# Fitting an antibody to an Anaerofustis tail assembly chaperone

This site on the Anaerofustis tail assembly chaperone mixes hydrophobic side chains with lysines and glutamates. An antibody Fv must cover the oily surface without leaving charges buried and unpaired. All structures and binding outcomes here are computed, not measured.

Target: MLEINGKTYELKYTVGRIRMIEDTLGISLMATMVNANGMLSTSQLCNFIAFGLKENGKDYVDFNEGIKIADELLEKKGYANITTTVIEAIQRDCPFFFQAD

Starting Fv: VH: EVQLQESGPSLVKPSQTLSLTCSVTGDSLSRILISWIRKFPGNKLEYMGYIFQNGSEDYHPSLKSRISITRDTSKNQYYLQLNSVTTEDTATYYCASRLIPVWGAGTTVTVSS VL: DIVLTQSPATLSVTPGDSVSLSCRASQSVDNYLHWYQQKSHESPRLLIKYASESLSGIPSRFSGSGSGTDFTLSINSVETEDFGMYFCQQSDNFPYTFGGGTKLEIK

Structure prediction before any mutation:
């Protein structure tokens, strides 16, 4: 759950939303997560946020609005916090990308 | 299973450098963000700093002049160096994974003559 | 640095009691407040993240509430394995900080 300026959003990643992200960025999420140095760039992170943001109990936010929110989140909470939040949401919603050794 | 284990000396003399190693096993997500935290006598916890898997790091401002957190990705090891230690650095030192939220068992370091 | 003040410092209870532990932040941390348990001779264990989000493997008797500056960890019907130290931690602004802890002990 993401809170900014008193508003509450959630990140929700369906397989469909993940495919939209992969198509937009030209990446494979599986390949990125498997590689030891596969950290998200700031641009990639903003796109993950923008495609994953849902307003509480409603549809996904508009992409341009999502990008604005993502930029604000990075400025206010920092890369470490936001990267953690995104990966946590992907682990929750798409656990099949992640396997414990 | 994700496991973190700290290792290093249990006794360090004042003015020397404290060097600790965190060995991480398990899922690659456990290694994306590794933190060092210490617990002083009296149960006070201090977040010392962290390192991302890409090598970028940040440190508590009070430690910034004498701390270094580094990594060796081929060994899945993360290193804490704390220079010019004093008796006030006596603590139990933990490494922790942020994203798979697991802490190591901790290693107690005493700084004493 | 954001100061987290935990109260009470010690809470003596009988198993079966329900309790609330307080954490107050010196400035708003939104919901970036987390709760840890540390028993004797163990490392800390994350109980609640982002003020109120539960974790797999943590008993449902643990719950969190609050936002901004005032946060509460609630334990419904304390069990004997729950005795130990409880810490809050904020991750809103670096450096991240911990509260001074609340000791939960048997009466």
């Amino acid at each position: 759950m993401l809170e900014i300026n008193g508003k509450t959003y959630e990140l929700k990643y369906t397989v469909g939303r993940i495919r939209m992200i992969e198509d937009t960025l030209g990446i494979s999420l599986m390949a990125t997560m498997v590689n030891a140095n596969g950290m998200l760039s700031t641009s990639q992170l903003c796109n993950f946020i923008a495609f994953g943001l849902k307003e509480n109990g409603k549809d996904y936010v508009d992409f341009n609005e999502g990008i604005k929110i993502a930029d604000e989140l990075l400025e206010k909470k920092g890369y470490a916090n936001i990267t953690t939040t995104v990966i946590e949401a992907i682990q929750r919603d798409c656990p099949f990308f992640f396997q414990a050794d | 299973e994700v496991q973190l284990q700290e290792s290093g000396p249990s006794l360090v003399k004042p003015s020397q450098t404290l060097s600790l190693t965190c060995s991480v096993t398990g899922d690659s997500l456990s290694r994306i963000l590794i933190s060092w935290i210490r617990k002083f006598p009296g149960n006070k916890l201090e977040y010392m700093g962290y390192i991302f898997q890409n090598g970028s790091e940040d440190y508590h401002p009070s430690l910034k002049s004498r701390i270094s957190i580094t990594r060796d990705t081929s060994k899945n090891q993360y290193y804490l160096q704390l220079n010019s230690v004093t008796t006030e650095d006596t603590a139990t030192y933990y490494c922790a994974s942020r994203l798979i939220p697991v802490w190591g068992a901790g290693t107690t370091v005493t700084v004493s003559s | 640095d954001i100061v987290l003040t935990q109260s009470p410092a010690t809470l003596s209870v009988t198993p079966g009691d329900s309790v609330s532990l307080s954490c107050r932040a010196s400035q708003s941390v939104d919901n970036y407040l987390h709760w840890y348990q540390q028993k004797s001779h163990e490392s800390p264990r994350l109980l609640i993240k982002y003020a109120s989000e539960s974790l797999s493997g943590i008993p449902s008797r643990f719950s969190g509430s609050g936002s901004g500056t005032d946060f509460t960890l609630s334990i419904n019907s304390v069990e004997t394995e729950d005795f130990g130290m409880y810490f809050c931690q904020q991750s809103d602004n670096f450096p991240y900080t911990f509260g001074g802890g609340t000791k939960l002990e048997i009466k």

Numbering runs sequentially along each chain. Antibody residues are marked heavy or light; unmarked residues are the target's. Each candidate modifies the template, the best design so far.

## CDR-H1, CDR-H2 and CDR-L1

Q: Heavy I32 (CDR-H1) grazes I87, and heavy Q53 (CDR-H2) grazes N37 and M39. True or false: heavy I32T with Q53F makes a weaker binder.

A: False; predicted binding is far stronger, and this becomes the template. The threonine brushes N37, while the phenylalanine rests on M39, plausibly suiting methionine better than an amide does.

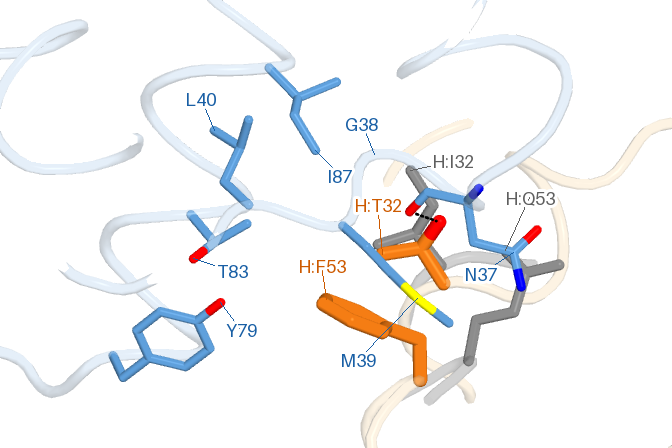
Heavy I32T and Q53F near N37, M39 and I87, with old side chains gray, new ones orange and target residues blue. Dashes in these pictures mark polar contacts in a single prediction; only those that persist from model to model count as bonds in the text.

Q: In CDR-L1, light D30 pairs with K76 and K77, while light Y32 contacts L2, K77 and T85. How do light D30E and Y32W affect the favourability of binding?

A: It rises in the model, and both changes are kept. The glutamate still pairs with K77 and hydrogen-bonds to N5's backbone. The tryptophan bonds to E3's backbone and covers L2, L73, K77 and I82, probably burying more hydrophobic surface.

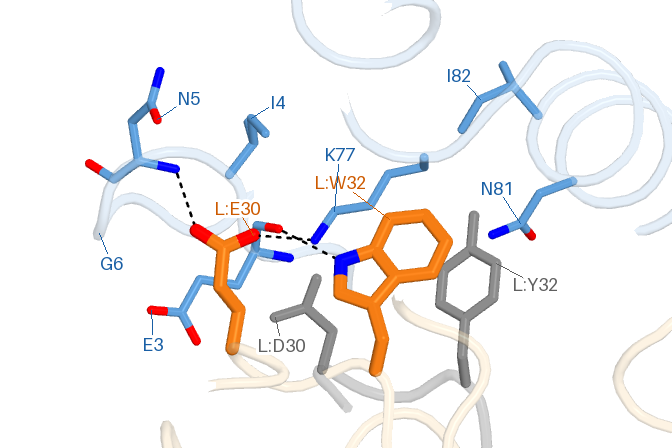
Light D30E and Y32W near E3, N5, K77 and I82.

## CDR-H3 and the helical face

Q: Heavy R98 (CDR-H3) hydrogen-bonds to Q91, and light Y50 (CDR-L2) covers M1 and L2. True or false: heavy R98L with light Y50A would boost affinity.

A: False; predicted affinity falls. The leucine meets T84 and E88, but the alanine only skims M1, so losing the ring may outweigh that packing.

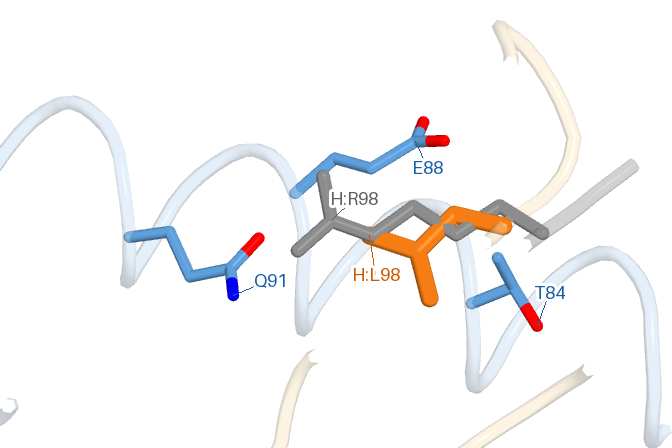
Heavy R98L near T84, E88 and Q91.

Q: Heavy F52 (CDR-H2) lies against M39, Y79, A80 and T83, and heavy L99 (CDR-H3) against N81. Is heavy F52N with L99Y predicted to improve on the template?

A: No, it is a large step backward. The pose shifts, leaving the asparagine grazing A80 and the tyrosine grazing E88. A small amide probably serves this largely hydrophobic patch poorly.

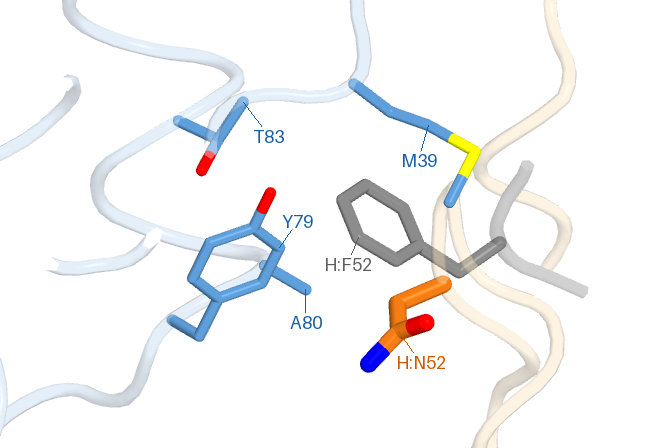
Heavy F52N near M39, Y79 and A80.

Q: Heavy Y50 (CDR-H2) touches A80, and heavy L99 touches N81. True or false: heavy Y50H with L99T strengthens binding.

A: False; modelled binding weakens. The threonine meets I87, but the histidine finds no stable partner. Lost packing at A80 and lost hydrogen bonds to Q91 may both contribute.

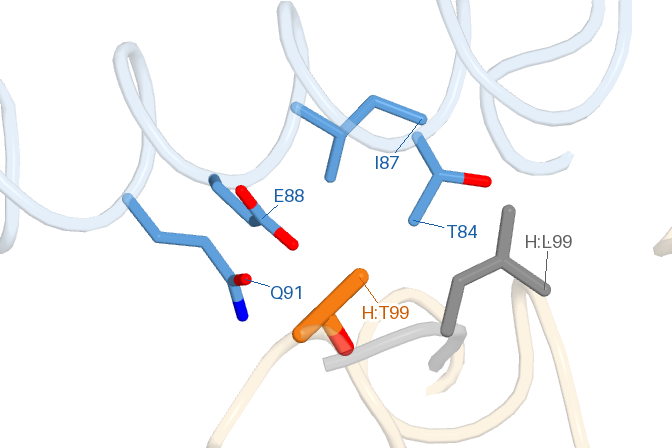
Heavy L99T near T84 and I87, with the old binder overlaid on the new pose.

## The light-chain loops and their heavy-chain partners

Q: Heavy D27 (CDR-H1) hydrogen-bonds to Q91, and light Y96 (CDR-L3) brushes K77 and N81. Is heavy D27E with light Y96F the better binder?

A: No, it is predicted worse. The phenylalanine skims N81, and the glutamate loses Q91, perhaps because its extra length misplaces the carboxylate.

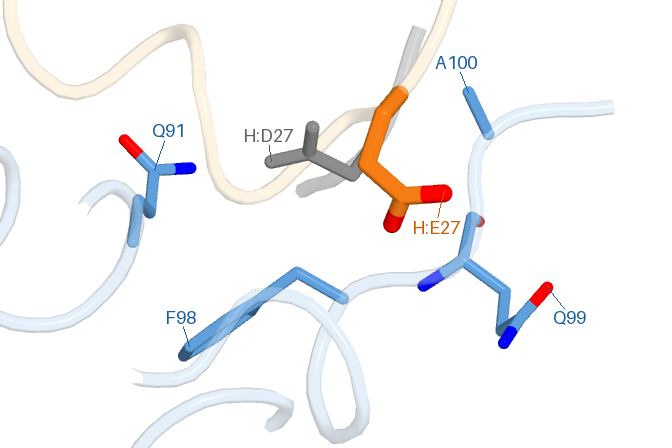
Heavy D27E near Q91 and F98.

Q: Heavy S28 (CDR-H1) bonds to V34's backbone, while light E30 contacts E3, I4, N5 and K77. True or false: heavy S28F with light E30S weakens binding.

A: True, as modelled. The phenylalanine only grazes M33, I87 and F98, and the serine keeps just E3. The missing salt bridge and backbone bonds are likely costs.

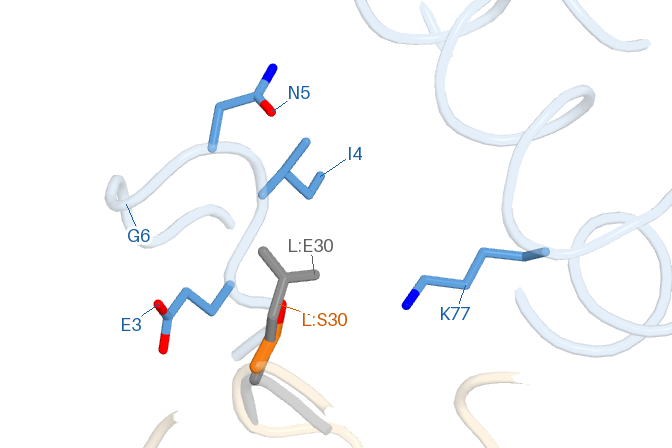
Light E30S near E3, N5 and K77.

Q: Heavy Y50 rests on A80, and light Y96 skims K77 and N81. How do heavy Y50L and light Y96R affect the favourability of binding?

A: It is computed to drop. The arginine hydrogen-bonds to N81 and T84, but the leucine scarcely reaches A80. The pose shifts and sheds CDR-H1 contacts, possibly outweighing the new bonds.

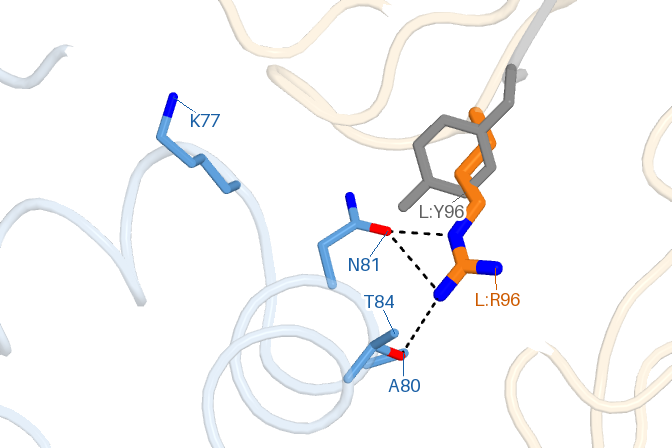
Light Y96R near N81 and T84.

Q: Light E30 pairs with K77, and light K49 (framework) with E88. True or false: light E30R with K49Y would boost affinity.

A: False; predicted affinity falls sharply. No reliable pose emerges, so the new contacts are unknown, though removing both charge pairs is a plausible cause.

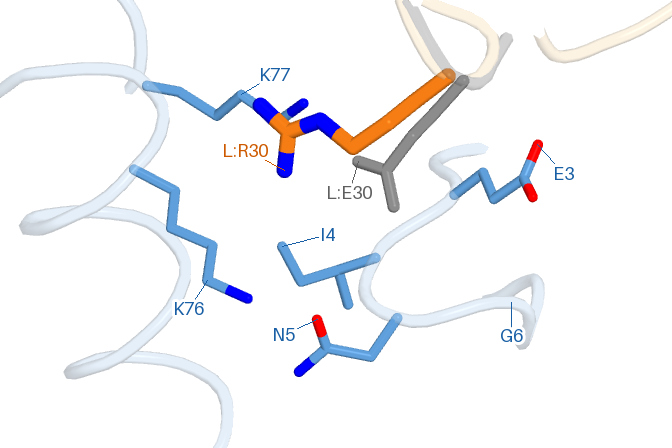
Light E30R near E3 and K77, overlaid on the earlier design's pose.

Q: Light E30 and light D92 (CDR-L3) both form salt bridges with K77. Is light E30K with D92E expected to improve on the template?

A: No, it is a major step backward, and the model cannot place this candidate with confidence. A lysine might suit nearby E3 but would probably repel K77.

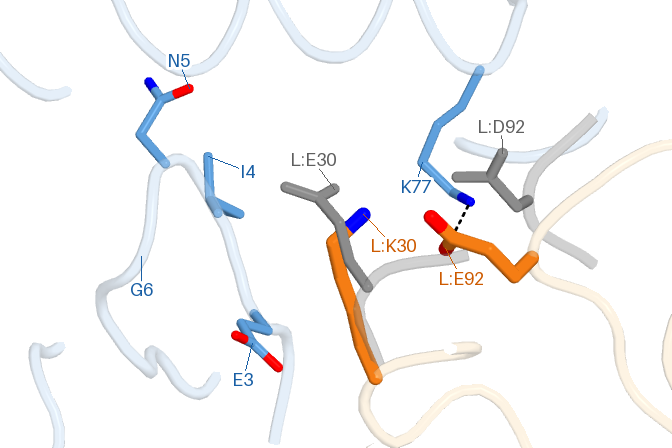
Light E30K and D92E near E3 and K77.

## Along CDR-H1

Q: Heavy G26 has no stable contact, while heavy L29 nestles among M33, N37, I87 and F98. True or false: heavy G26R with L29I strengthens binding.

A: False; predicted binding weakens. The arginine finds no partner and the isoleucine keeps only F98, suggesting that branching nearer the backbone fits less well.

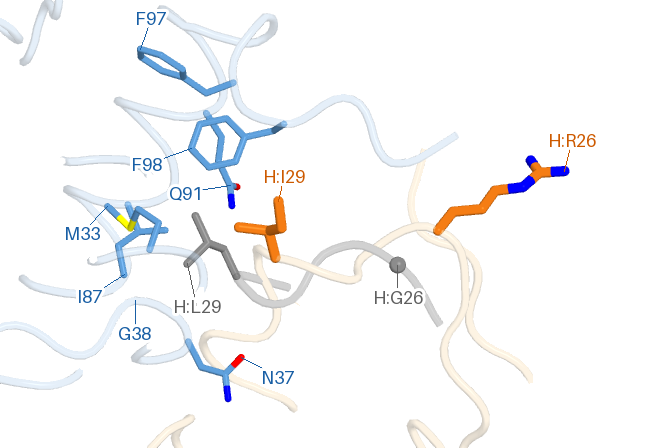
Heavy G26R and L29I near M33, I87 and F98.

Q: Heavy S30 lacks a lasting contact, and heavy L33 leans on T84. Is heavy S30Y with L33N the better binder?

A: No, it is predicted worse. The tyrosine stays unengaged, while the asparagine hydrogen-bonds to T84. The cost may lie with their neighbours: heavy D27 loses Q91, and heavy L29 loses M33 and N37.

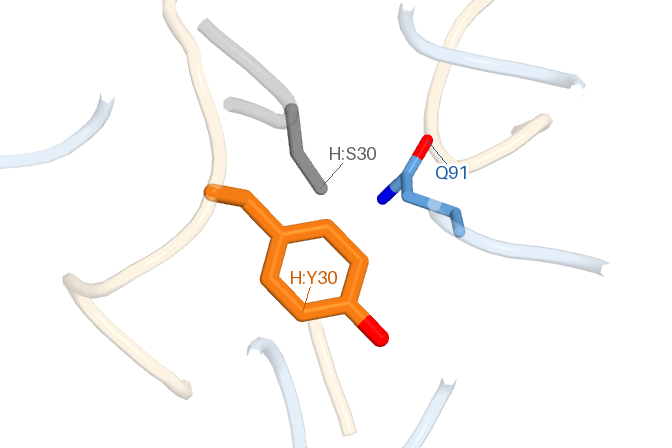
Heavy S30Y near Q91.

## The M39 patch and the target's N-terminus

Q: Heavy F52 covers M39, Y79, A80 and T83, and heavy R98 bonds to Q91. True or false: heavy F52L with R98M makes a weaker binder.

A: False; predicted binding strengthens, and this becomes the template. The leucine retains M39, Y79 and A80, while the methionine lies along T84, I87 and E88. A flexible nonpolar chain may suit that helix, though neither change is tested alone.

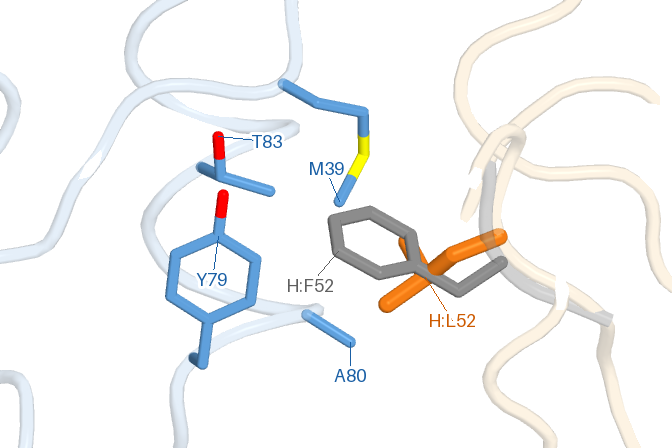
Heavy F52L near M39, Y79 and A80.

Q: Heavy T32 bonds to N37's backbone, and heavy F53 covers N37 and M39. How do heavy T32F and F53I affect the favourability of binding?

A: It barely moves in the model, so the template stays. The new phenylalanine meets G38, M39 and T83, and the isoleucine keeps N37 and M39. Added packing may offset lost hydrogen bonds.

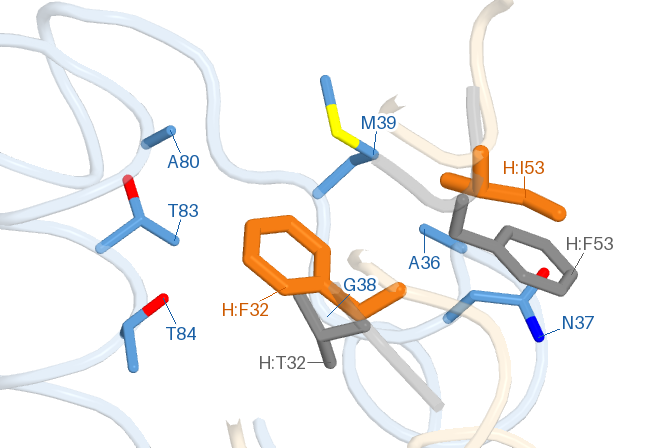
Heavy T32F and F53I near N37, G38, M39 and T83.

Q: Heavy N54 (CDR-H2) touches M39, and light Y50 covers M1 and L2. True or false: heavy N54G with light Y50E would boost affinity.

A: False; computed affinity drops steeply. The glycine hardly reaches M39, while the glutamate bonds to M1's backbone and touches L2. A looser loop and a charge against hydrophobic residues could both hurt.

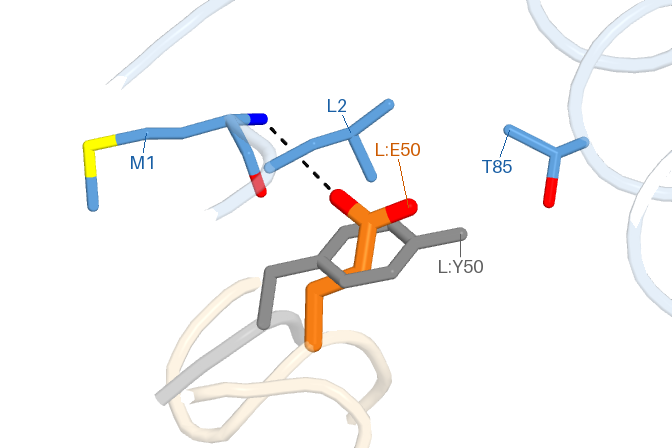
Light Y50E near M1 and L2.

Q: Heavy L52 sits against M39, Y79 and A80, and light Y50 against M1 and L2. Is heavy L52Q with light Y50F predicted to improve on the template?

A: No, it is a step backward. The phenylalanine preserves both contacts, but the glutamine keeps only A80, making its polarity the likelier problem.

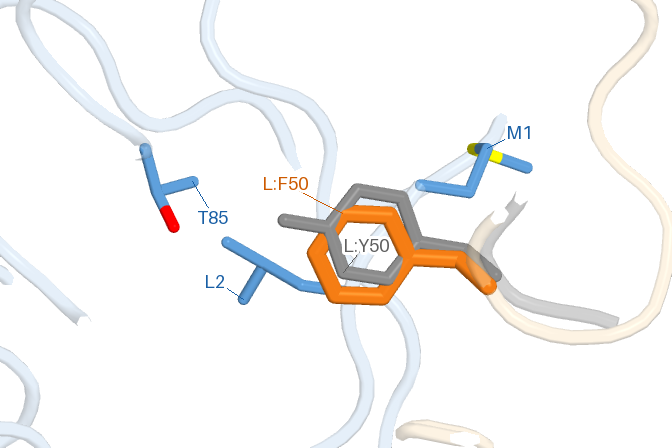
Light Y50F near M1 and L2.

## The whole interface

The best design carries heavy I32T, F52L, Q53F and R98M with light D30E and Y32W. It is predicted to bind far better than the start, with a confidently modelled interface.

Final Fv: VH: EVQLQESGPSLVKPSQTLSLTCSVTGDSLSRTLISWIRKFPGNKLEYMGYILFNGSEDYHPSLKSRISITRDTSKNQYYLQLNSVTTEDTATYYCASMLIPVWGAGTTVTVSS VL: DIVLTQSPATLSVTPGDSVSLSCRASQSVENWLHWYQQKSHESPRLLIKYASESLSGIPSRFSGSGSGTDFTLSINSVETEDFGMYFCQQSDNFPYTFGGGTKLEIK

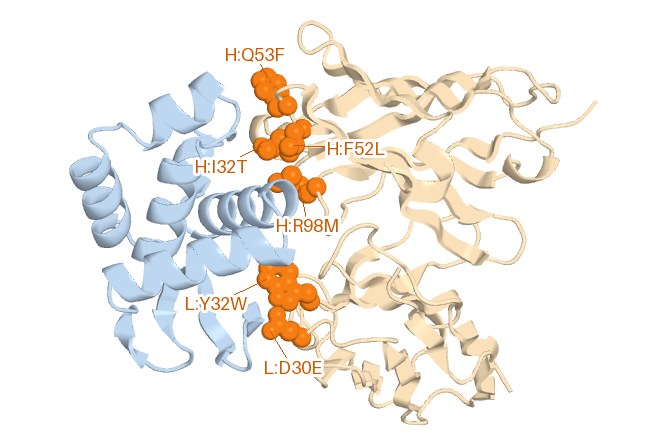
The final complex, with the target pale blue, the binder pale orange and changed side chains as orange spheres.

Because the changes come in pairs, preferences at single positions are inferences. On the heavy chain, the predictions favour hydrophobic side chains at 52 and 53 against M39, methionine at 98 along the helix, leucine at 29 near M33 and F98, tyrosine at 50 on A80, and aspartate at 27 for Q91. On the light chain, they favour acids at 30 and 92 beside K77, tryptophan at 32 over L73 and I82, and an aromatic ring at 50 over M1 and L2.

They disfavour positive charge at light 30, polar amides at heavy 52, small or charged residues at light 50, and new hydrogen bonds that come at the expense of CDR-H1 packing.